The starting design is a 65-residue minibinder that lays two helices against a DNA-binding MarR family transcriptional regulator from Rhodobacterales.

Target: MADPKFTEQLGYLIARANRLIEDDLARRLSANGIAIEQYRVLKSLEEEGPLPMGRLAERVLVEPATLTKIIDRMVRETLVFRVPDEKDRRKVRVALSTAGVAMCRQLEEIGDDHERHISDTLGADHLGDVRRILSDLGA

Starting binder: EDEEDEEDEEDEDETEEERMIRFLKRNKRLVKEILAEGSPNVPDSELEALIQIYEDMLEYYESLQ

Co-folded model of the target and the binder:
């Protein structure tokens, strides 16, 4: 399209789609008292183990200062703790507590259900293409 | 609930060692408060082990001063 309407621009479509997807996930997480950013922290640490704040901020998709506030709240909720790195004591990592590990297990079906809902909404035939295109765009 | 005042302000003249000491003291205090209040989700032994890690690291860093 040589001159699409504003609401047909790819940036707009992606932003709108993201808003809808995040609203659905946030709704599903609310019963466990978990915000979407906290969910991303839990999943990142579950998959990669303890992470430095900078790496975690990148994975959660927030600015470092914003992540600091999120982690402070999660420490008070005893879901994570800040620990010195075992191999470089000058570095700090965020790690799951045993409660954080338990929360990850509680949230597993919510994550699966959310992904299944998206798949059903988009149609299975398109989901693979959408994942590939979006992954390539973010590379 | 904007908790902007929870963010540590960085001292421009602070060394890495001084920053780590401040970090360890802050986090030790926080975990001790959690232990004293009691957490239904985390055993006391986990909190006590974490406090010991902070204390061991503090002993190391303070010896460098």
């Amino acid at each position: 399209m040589a001159d699409p309407k504003f609401t047909e621009q790819l940036g707009y479509l992606i932003a709108r789609a993201n808003r809808l997807i995040e609203d659905d996930l946030a709704r599903r997480l609310s019963a466990n008292g978990i915000a979407i950013e906290q969910y991303r922290v839990l999943k990142s640490l579950e998959e990669e183990g303890p992470l430095p704040m900078g790496r975690l901020a990148e994975r959660v998709l927030v600015e470092p200062a914003t992540l600091t506030k999120i982690i402070d709240r999660m420490v008070r909720e005893t879901l994570v703790f800040r620990v010195p790195d075992e191999k470089d004591r000058r570095k700090v990592r965020v790690a799951l507590s045993t409660a954080g590990v338990a929360m990850c297990r509680q949230l597993e079906e919510i994550g699966d259900d959310h992904e299944r809902h998206i798949s059903d909404t988009l149609g299975a035939d398109h989901l693979g293409d959408v994942r590939r295109i979006l992954s390539d765009l973010g590379a | 609930e904007d908790e902007e005042d929870e963010e540590d302000e960085e001292d421009e003249d602070e060394t890495e060692e001084e920053r780590m000491i401040r970090f360890l003291k802050r986090n030790k205090r926080l975990v001790k408060e959690i232990l004293a209040e009691g957490s239904p989700n985390v055993p006391d032994s986990e909190l006590e082990a974490l406090i010991q890690i902070y204390e061991d690291m503090l002993e190391y860093y303070e010896s460098l001063q």

The binder's first helix runs past target Arg90, Val92, Arg82 and Val75, and its connecting loop meets target Thr78. The second helix returns across target Thr98, Phe81, Pro84 and Arg89. All structures and binding outcomes here are computed predictions, with no experiments behind them.

## Candidate 1: E3H

Q: Does E3H represent an improvement in predicted binding?

A: No, it is neither better nor worse. Position 3 lies in the binder's N-terminal loop, where neither glutamate nor histidine keeps hold of the target. The starting design remains the running best.

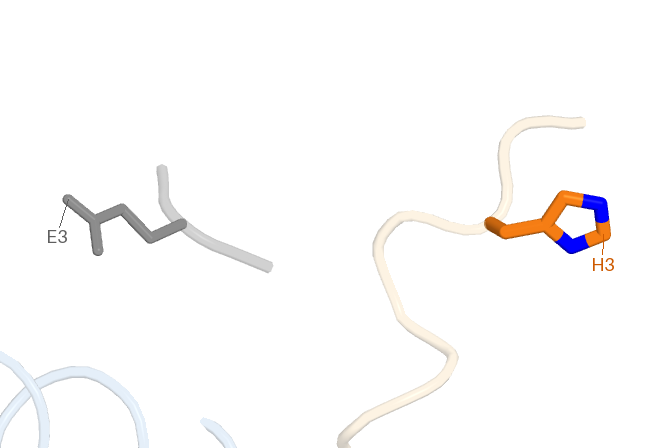
E3H, with the old binder overlaid on the new pose, the old side chain gray and the new one orange; target residues, otherwise blue, are too distant to appear. Throughout, dashed lines are the polar contacts of just the one model drawn; the text follows the consensus of the predictions, so the two can differ.

## Candidate 2: F23Y+I34N

Q: Does F23Y+I34N show enhanced predicted affinity over the running best?

A: No, it is greatly diminished. In the first helix, Phe23 rests against target Arg82 and Val92, and Ile34 against target Val75 and Thr78. With both replaced, the binder cannot be placed reliably. Polar asparagine may suit that patch poorly, or tyrosine may crowd its site, but the effects cannot be separated.

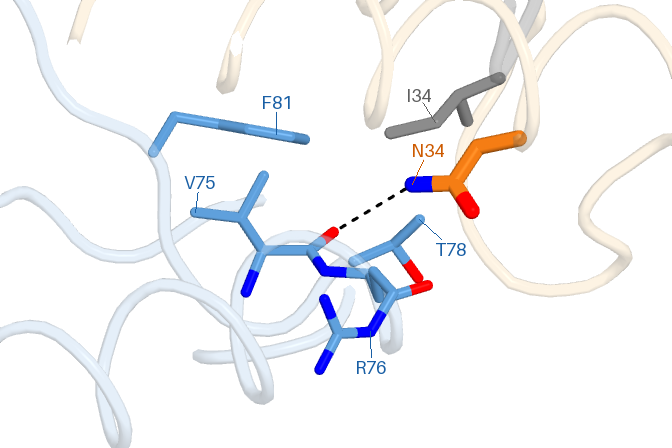
I34N with target Val75, Arg76, Thr78 and Phe81.

## Candidate 3: N41Y+Y60Q

Q: Is N41Y+Y60Q expected to harm binding?

A: Yes, it is likely harmful. Asn41 in the connecting loop grazes target Thr78, Thr98 and Ala99, while tyrosine brushes only Thr78 and Ala99. In the second helix, glutamine loses Tyr60's faint contact with target Arg89. Such marginal contacts do little to explain the decline.

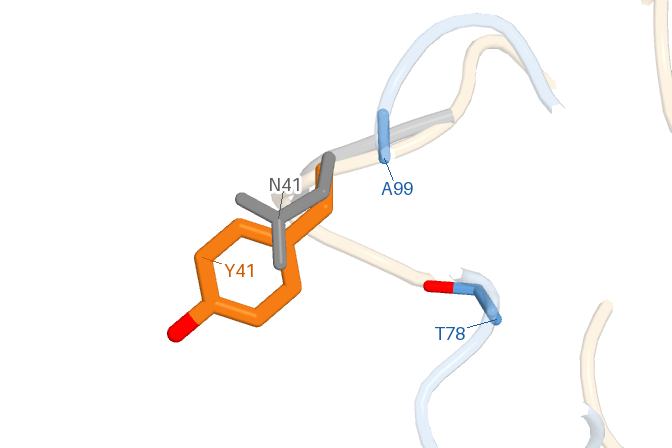
N41Y beside target Thr78 and Ala99.

## Candidate 4: F23V

Q: Does F23V help predicted binding, hurt it, or leave it unchanged?

A: It helps, and becomes the running best. Valine gives up the ring's packing against target Arg82 and Val92, merely skimming Arg82, and the binder shifts. Its Asn27 gains a hydrogen bond to target Arg82, and its Leu30 and Ile34 reach target Arg76, while some packing on target Arg89, Arg90 and Thr98 is lost. The smaller side chain may let the first helix settle more favorably.

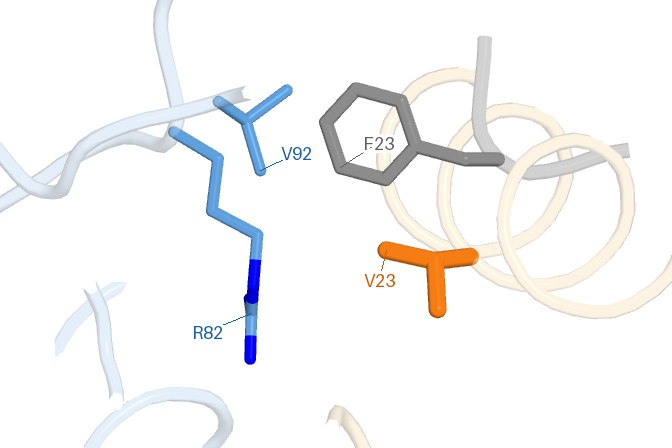
F23V with target Arg82 and Val92.

## Candidate 5: S39I

Q: Is S39I an improvement in modelled binding?

A: No, it is a large regression. Serine and isoleucine both just brush target Thr78, so the contacts offer no explanation. A bulky, branched residue may fit the shape of the binder's connecting loop poorly.

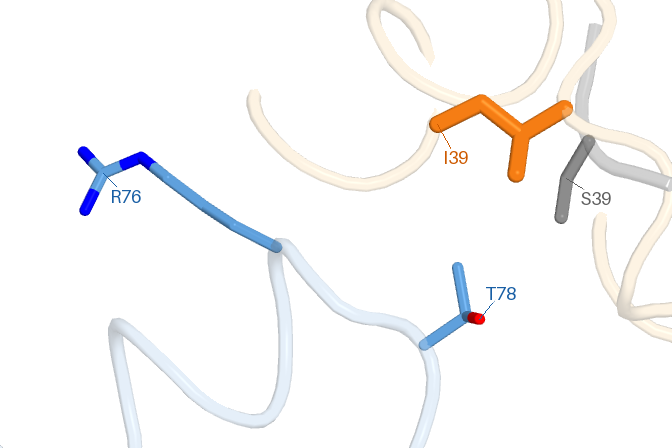
S39I near target Arg76 and Thr78.

## Candidate 6: R26A

Q: Does R26A enhance computed affinity over the running best?

A: No, it diminishes it. Arg26 in the first helix forms a salt bridge with target Asp72, though it also lies near the positive target Arg82. Alanine removes both interactions, and the result suggests that the attraction outweighs the repulsion.

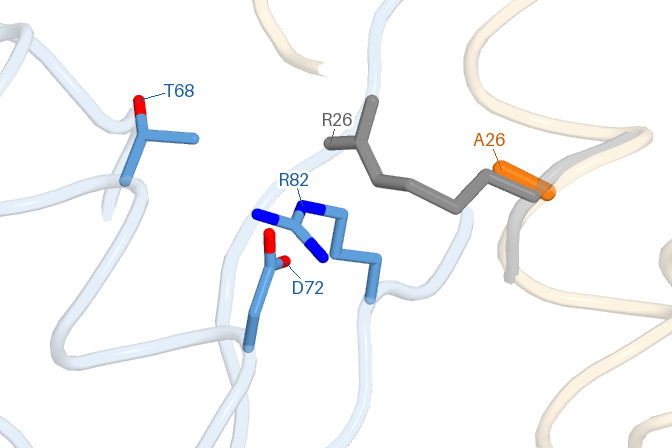
R26A with target Thr68, Asp72 and Arg82.

## Candidate 7: V23E

Q: Is V23E predicted to be harmful to binding?

A: Yes, it is likely harmful. Binder Val23 lightly touches target Arg82, whereas glutamate makes no lasting contact despite its complementary charge. A charge near an interface can be costly when it finds no partner, which may be the case here.

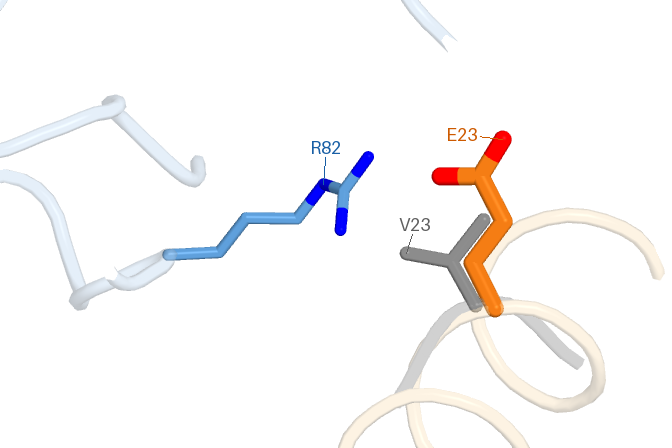
V23E beside target Arg82.

## Candidate 8: Y54F

Q: How does Y54F rate for predicted binding: helpful, harmful or neutral?

A: It hurts badly. Tyr54 in the second helix hydrogen-bonds to the backbone of target Arg82. Phenylalanine keeps the ring but lacks the hydroxyl, and no dependable binding arrangement emerges. That points to the hydrogen bond as an anchor.

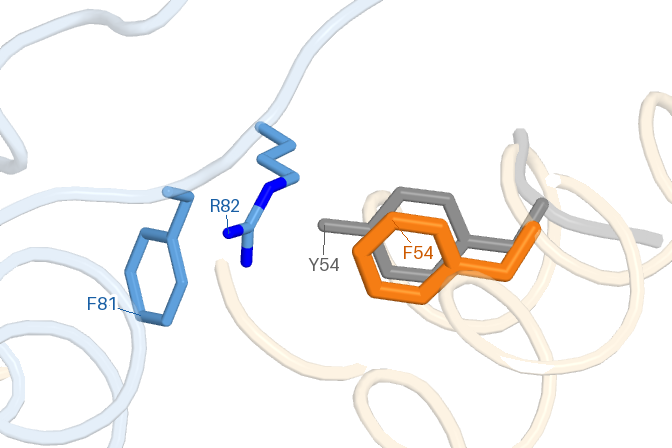
Y54F with target Phe81 and Arg82.

## Candidate 9: L50M

Q: Does L50M improve computed binding to the target?

A: No, it is a major regression. Leu50 in the second helix sits against target Phe81. Methionine keeps that contact and adds target Val83, while binder Glu46 gains packing on target Phe81 and Thr98. These additions do not explain the loss; perhaps the longer, more flexible chain fits less snugly.

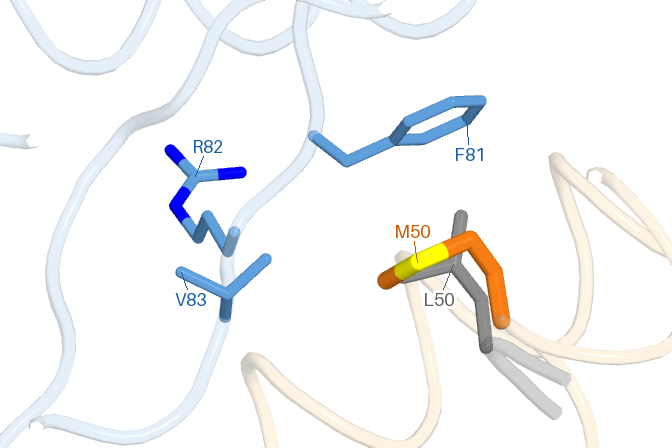
L50M with target Phe81, Arg82 and Val83.

## Candidate 10: M57E+E59A

Q: Does M57E+E59A show greater predicted affinity than the running best?

A: Yes, it is enhanced, and both replacements carry forward. In the second helix, Glu57 preserves methionine's packing against target Pro84 and adds a salt bridge to target Arg89. Binder Tyr61 gains a hydrogen bond to the Arg89 backbone, and binder Met20 takes over from Tyr61 in packing against target Arg90. Position 59 has no stable target contact either way, so the salt bridge is the likelier cause, although it is not tested alone.

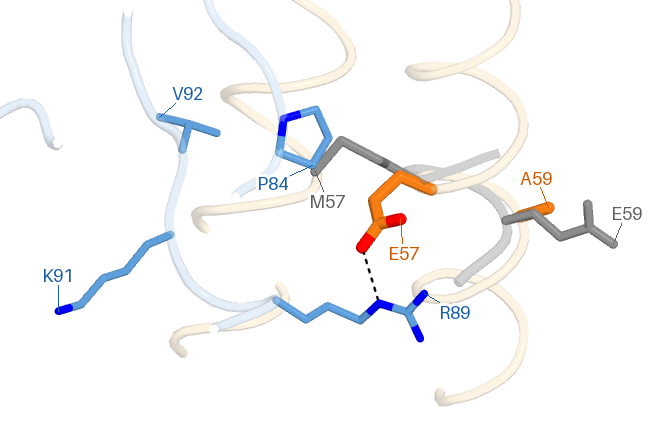
M57E+E59A with target Pro84, Arg89, Lys91 and Val92.

## Candidate 11: V31Q+E57L

Q: Is V31Q+E57L likely to harm modelled binding?

A: Yes, severely. Binder Val31 lies against target Phe81, and binder Glu57 pairs with target Arg89. After the replacements, the binder has no convincing placement. Glutamine brings a polar group to a hydrophobic contact and leucine cannot form a salt bridge, so either or both could be responsible.

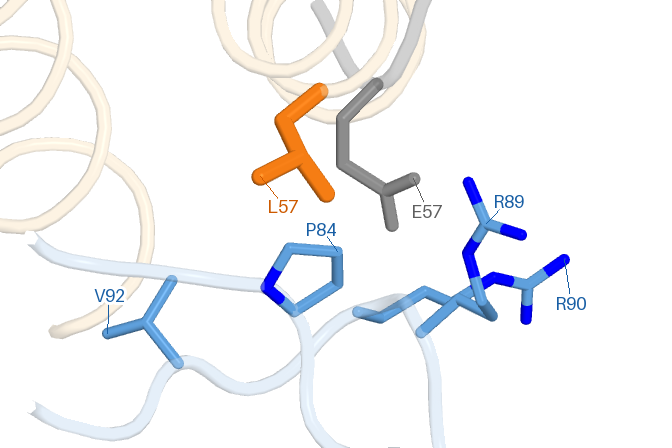
E57L with target Pro84, Arg89, Arg90 and Val92.

## Candidate 12: Y60D

Q: Is Y60D predicted to help binding, hurt it, or be neutral?

A: It hurts. In the running best, Tyr60 of the second helix leans on target Arg89, and aspartate trades that packing for a salt bridge. A broad ring against arginine may be worth more than another ion pair, especially with binder Glu57 already supplying one.

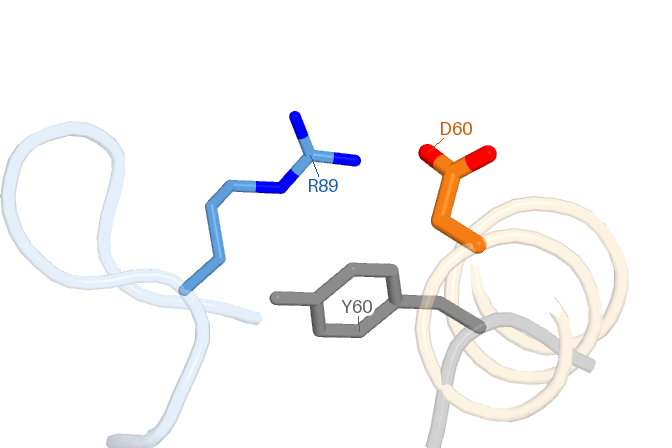
Y60D beside target Arg89.

## Candidate 13: L24Y+N27A

Q: Does L24Y+N27A represent an improvement in predicted binding?

A: Yes, and it becomes the running best. In the first helix, Leu24 only grazes target Pro84, whereas tyrosine settles against target Val92. Ala27 gives up asparagine's hydrogen bond and packing with target Arg82, but binder Tyr54 now packs there. Binder Met20 loses contact with target Lys91. The gain may come from the new ring, the freed space, or both.

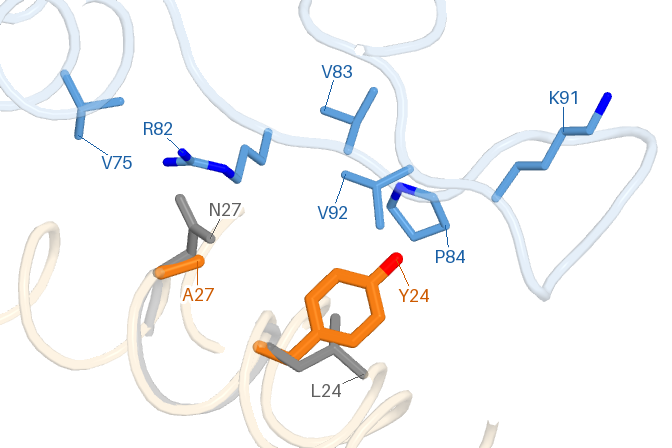
L24Y+N27A with nearby target residues, including Arg82, Pro84 and Val92.

## Candidate 14: D2S

Q: Does D2S show enhanced modelled affinity over the running best?

A: No, it is comparable and is not kept. Neither residue engages the target from this spot in the N-terminal loop. Binder Glu7 picks up packing against target Met53 and Arg82, plus a salt bridge to the latter, without evident benefit.

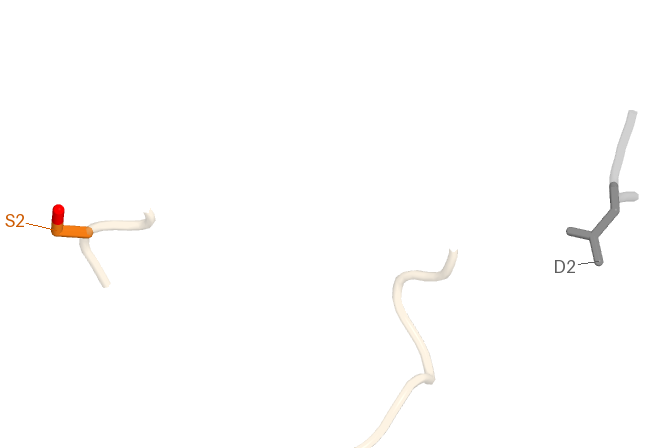
D2S, with the old binder overlaid on the new pose and no target residue near enough to draw.

## Candidate 15: M20F+R26A

Q: Is M20F+R26A expected to be harmful to binding?

A: Yes, it is likely harmful. In the first helix, Phe20 meets target Arg90 and Val92 as methionine does, but Ala26 drops the salt bridge to target Asp72. Binder Arg19 also loses its hydrogen bond to the target Arg90 backbone, and binder Ile34 leaves target Arg76. R26A alone hurts in an earlier design, so it may account for the decline, leaving the effect of M20F uncertain.

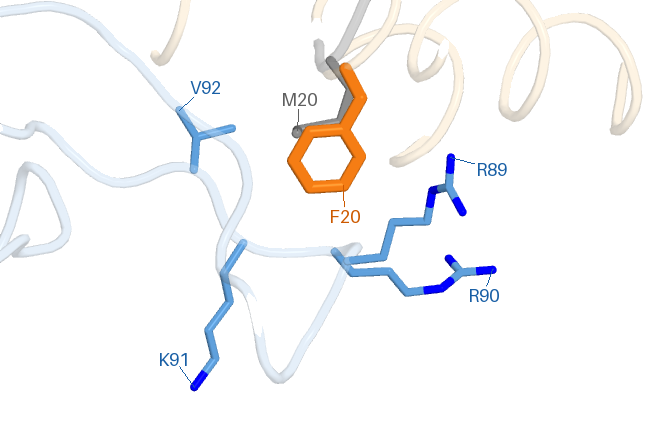
M20F with target Arg89, Arg90, Lys91 and Val92.

## Candidate 16: V42L+L50V

Q: For computed binding, does V42L+L50V help, hurt, or come out neutral?

A: It is neutral, and the running best stands. In the connecting loop, Leu42 keeps valine's contact with target Thr78 and extends to target Phe81, Ser97, Thr98 and Ala99. Binder Val50 still meets target Phe81, while binder Leu30 loses target Val75. Growth at one position may offset shrinkage at the other.

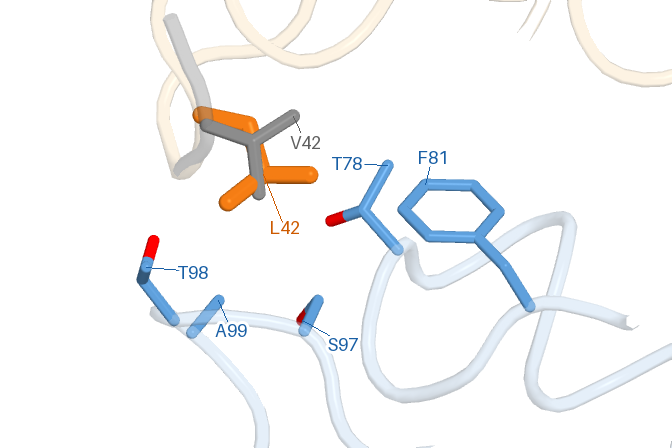
V42L with target Thr78, Phe81, Ser97, Thr98 and Ala99.

## What the predictions favor

The best design overall is candidate 13, which carries F23V+L24Y+N27A+M57E+E59A. Its interface is confidently modelled, and its predicted binding is far better than that of the starting design.

Final binder: EDEEDEEDEEDEDETEEERMIRVYKRAKRLVKEILAEGSPNVPDSELEALIQIYEDELAYYESLQ

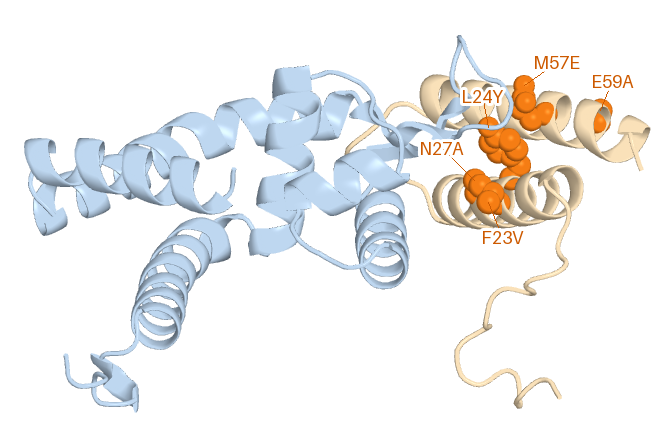
The final complex, with the target pale blue, the binder pale orange and side chains that differ from the start as orange spheres.

The predictions favor a hydrophobic center, with binder Val31, Leu47 and Leu50 around target Phe81, flanked by binder Leu30 and Ile34 on target Val75 and Arg76. Beside it, binder position 54 needs tyrosine, whose hydroxyl reaches the target Arg82 backbone.

Around that center, they favor matched charges: binder Arg26 opposite target Asp72, and binder Glu57 opposite target Arg89, with the binder's Tyr60 and Tyr61 packed against the same arginine. On the first helix, they prefer compact valine at 23 to phenylalanine or glutamate, and reward tyrosine at 24, against target Val92, together with alanine at 27.

They argue against removing the binder's Tyr54 hydroxyl or Arg26 salt bridge, and against methionine at 50, isoleucine at 39 or aspartate at 60. Extra contacts alone are a poor guide on this target, where a side chain that touches more can still lower predicted binding.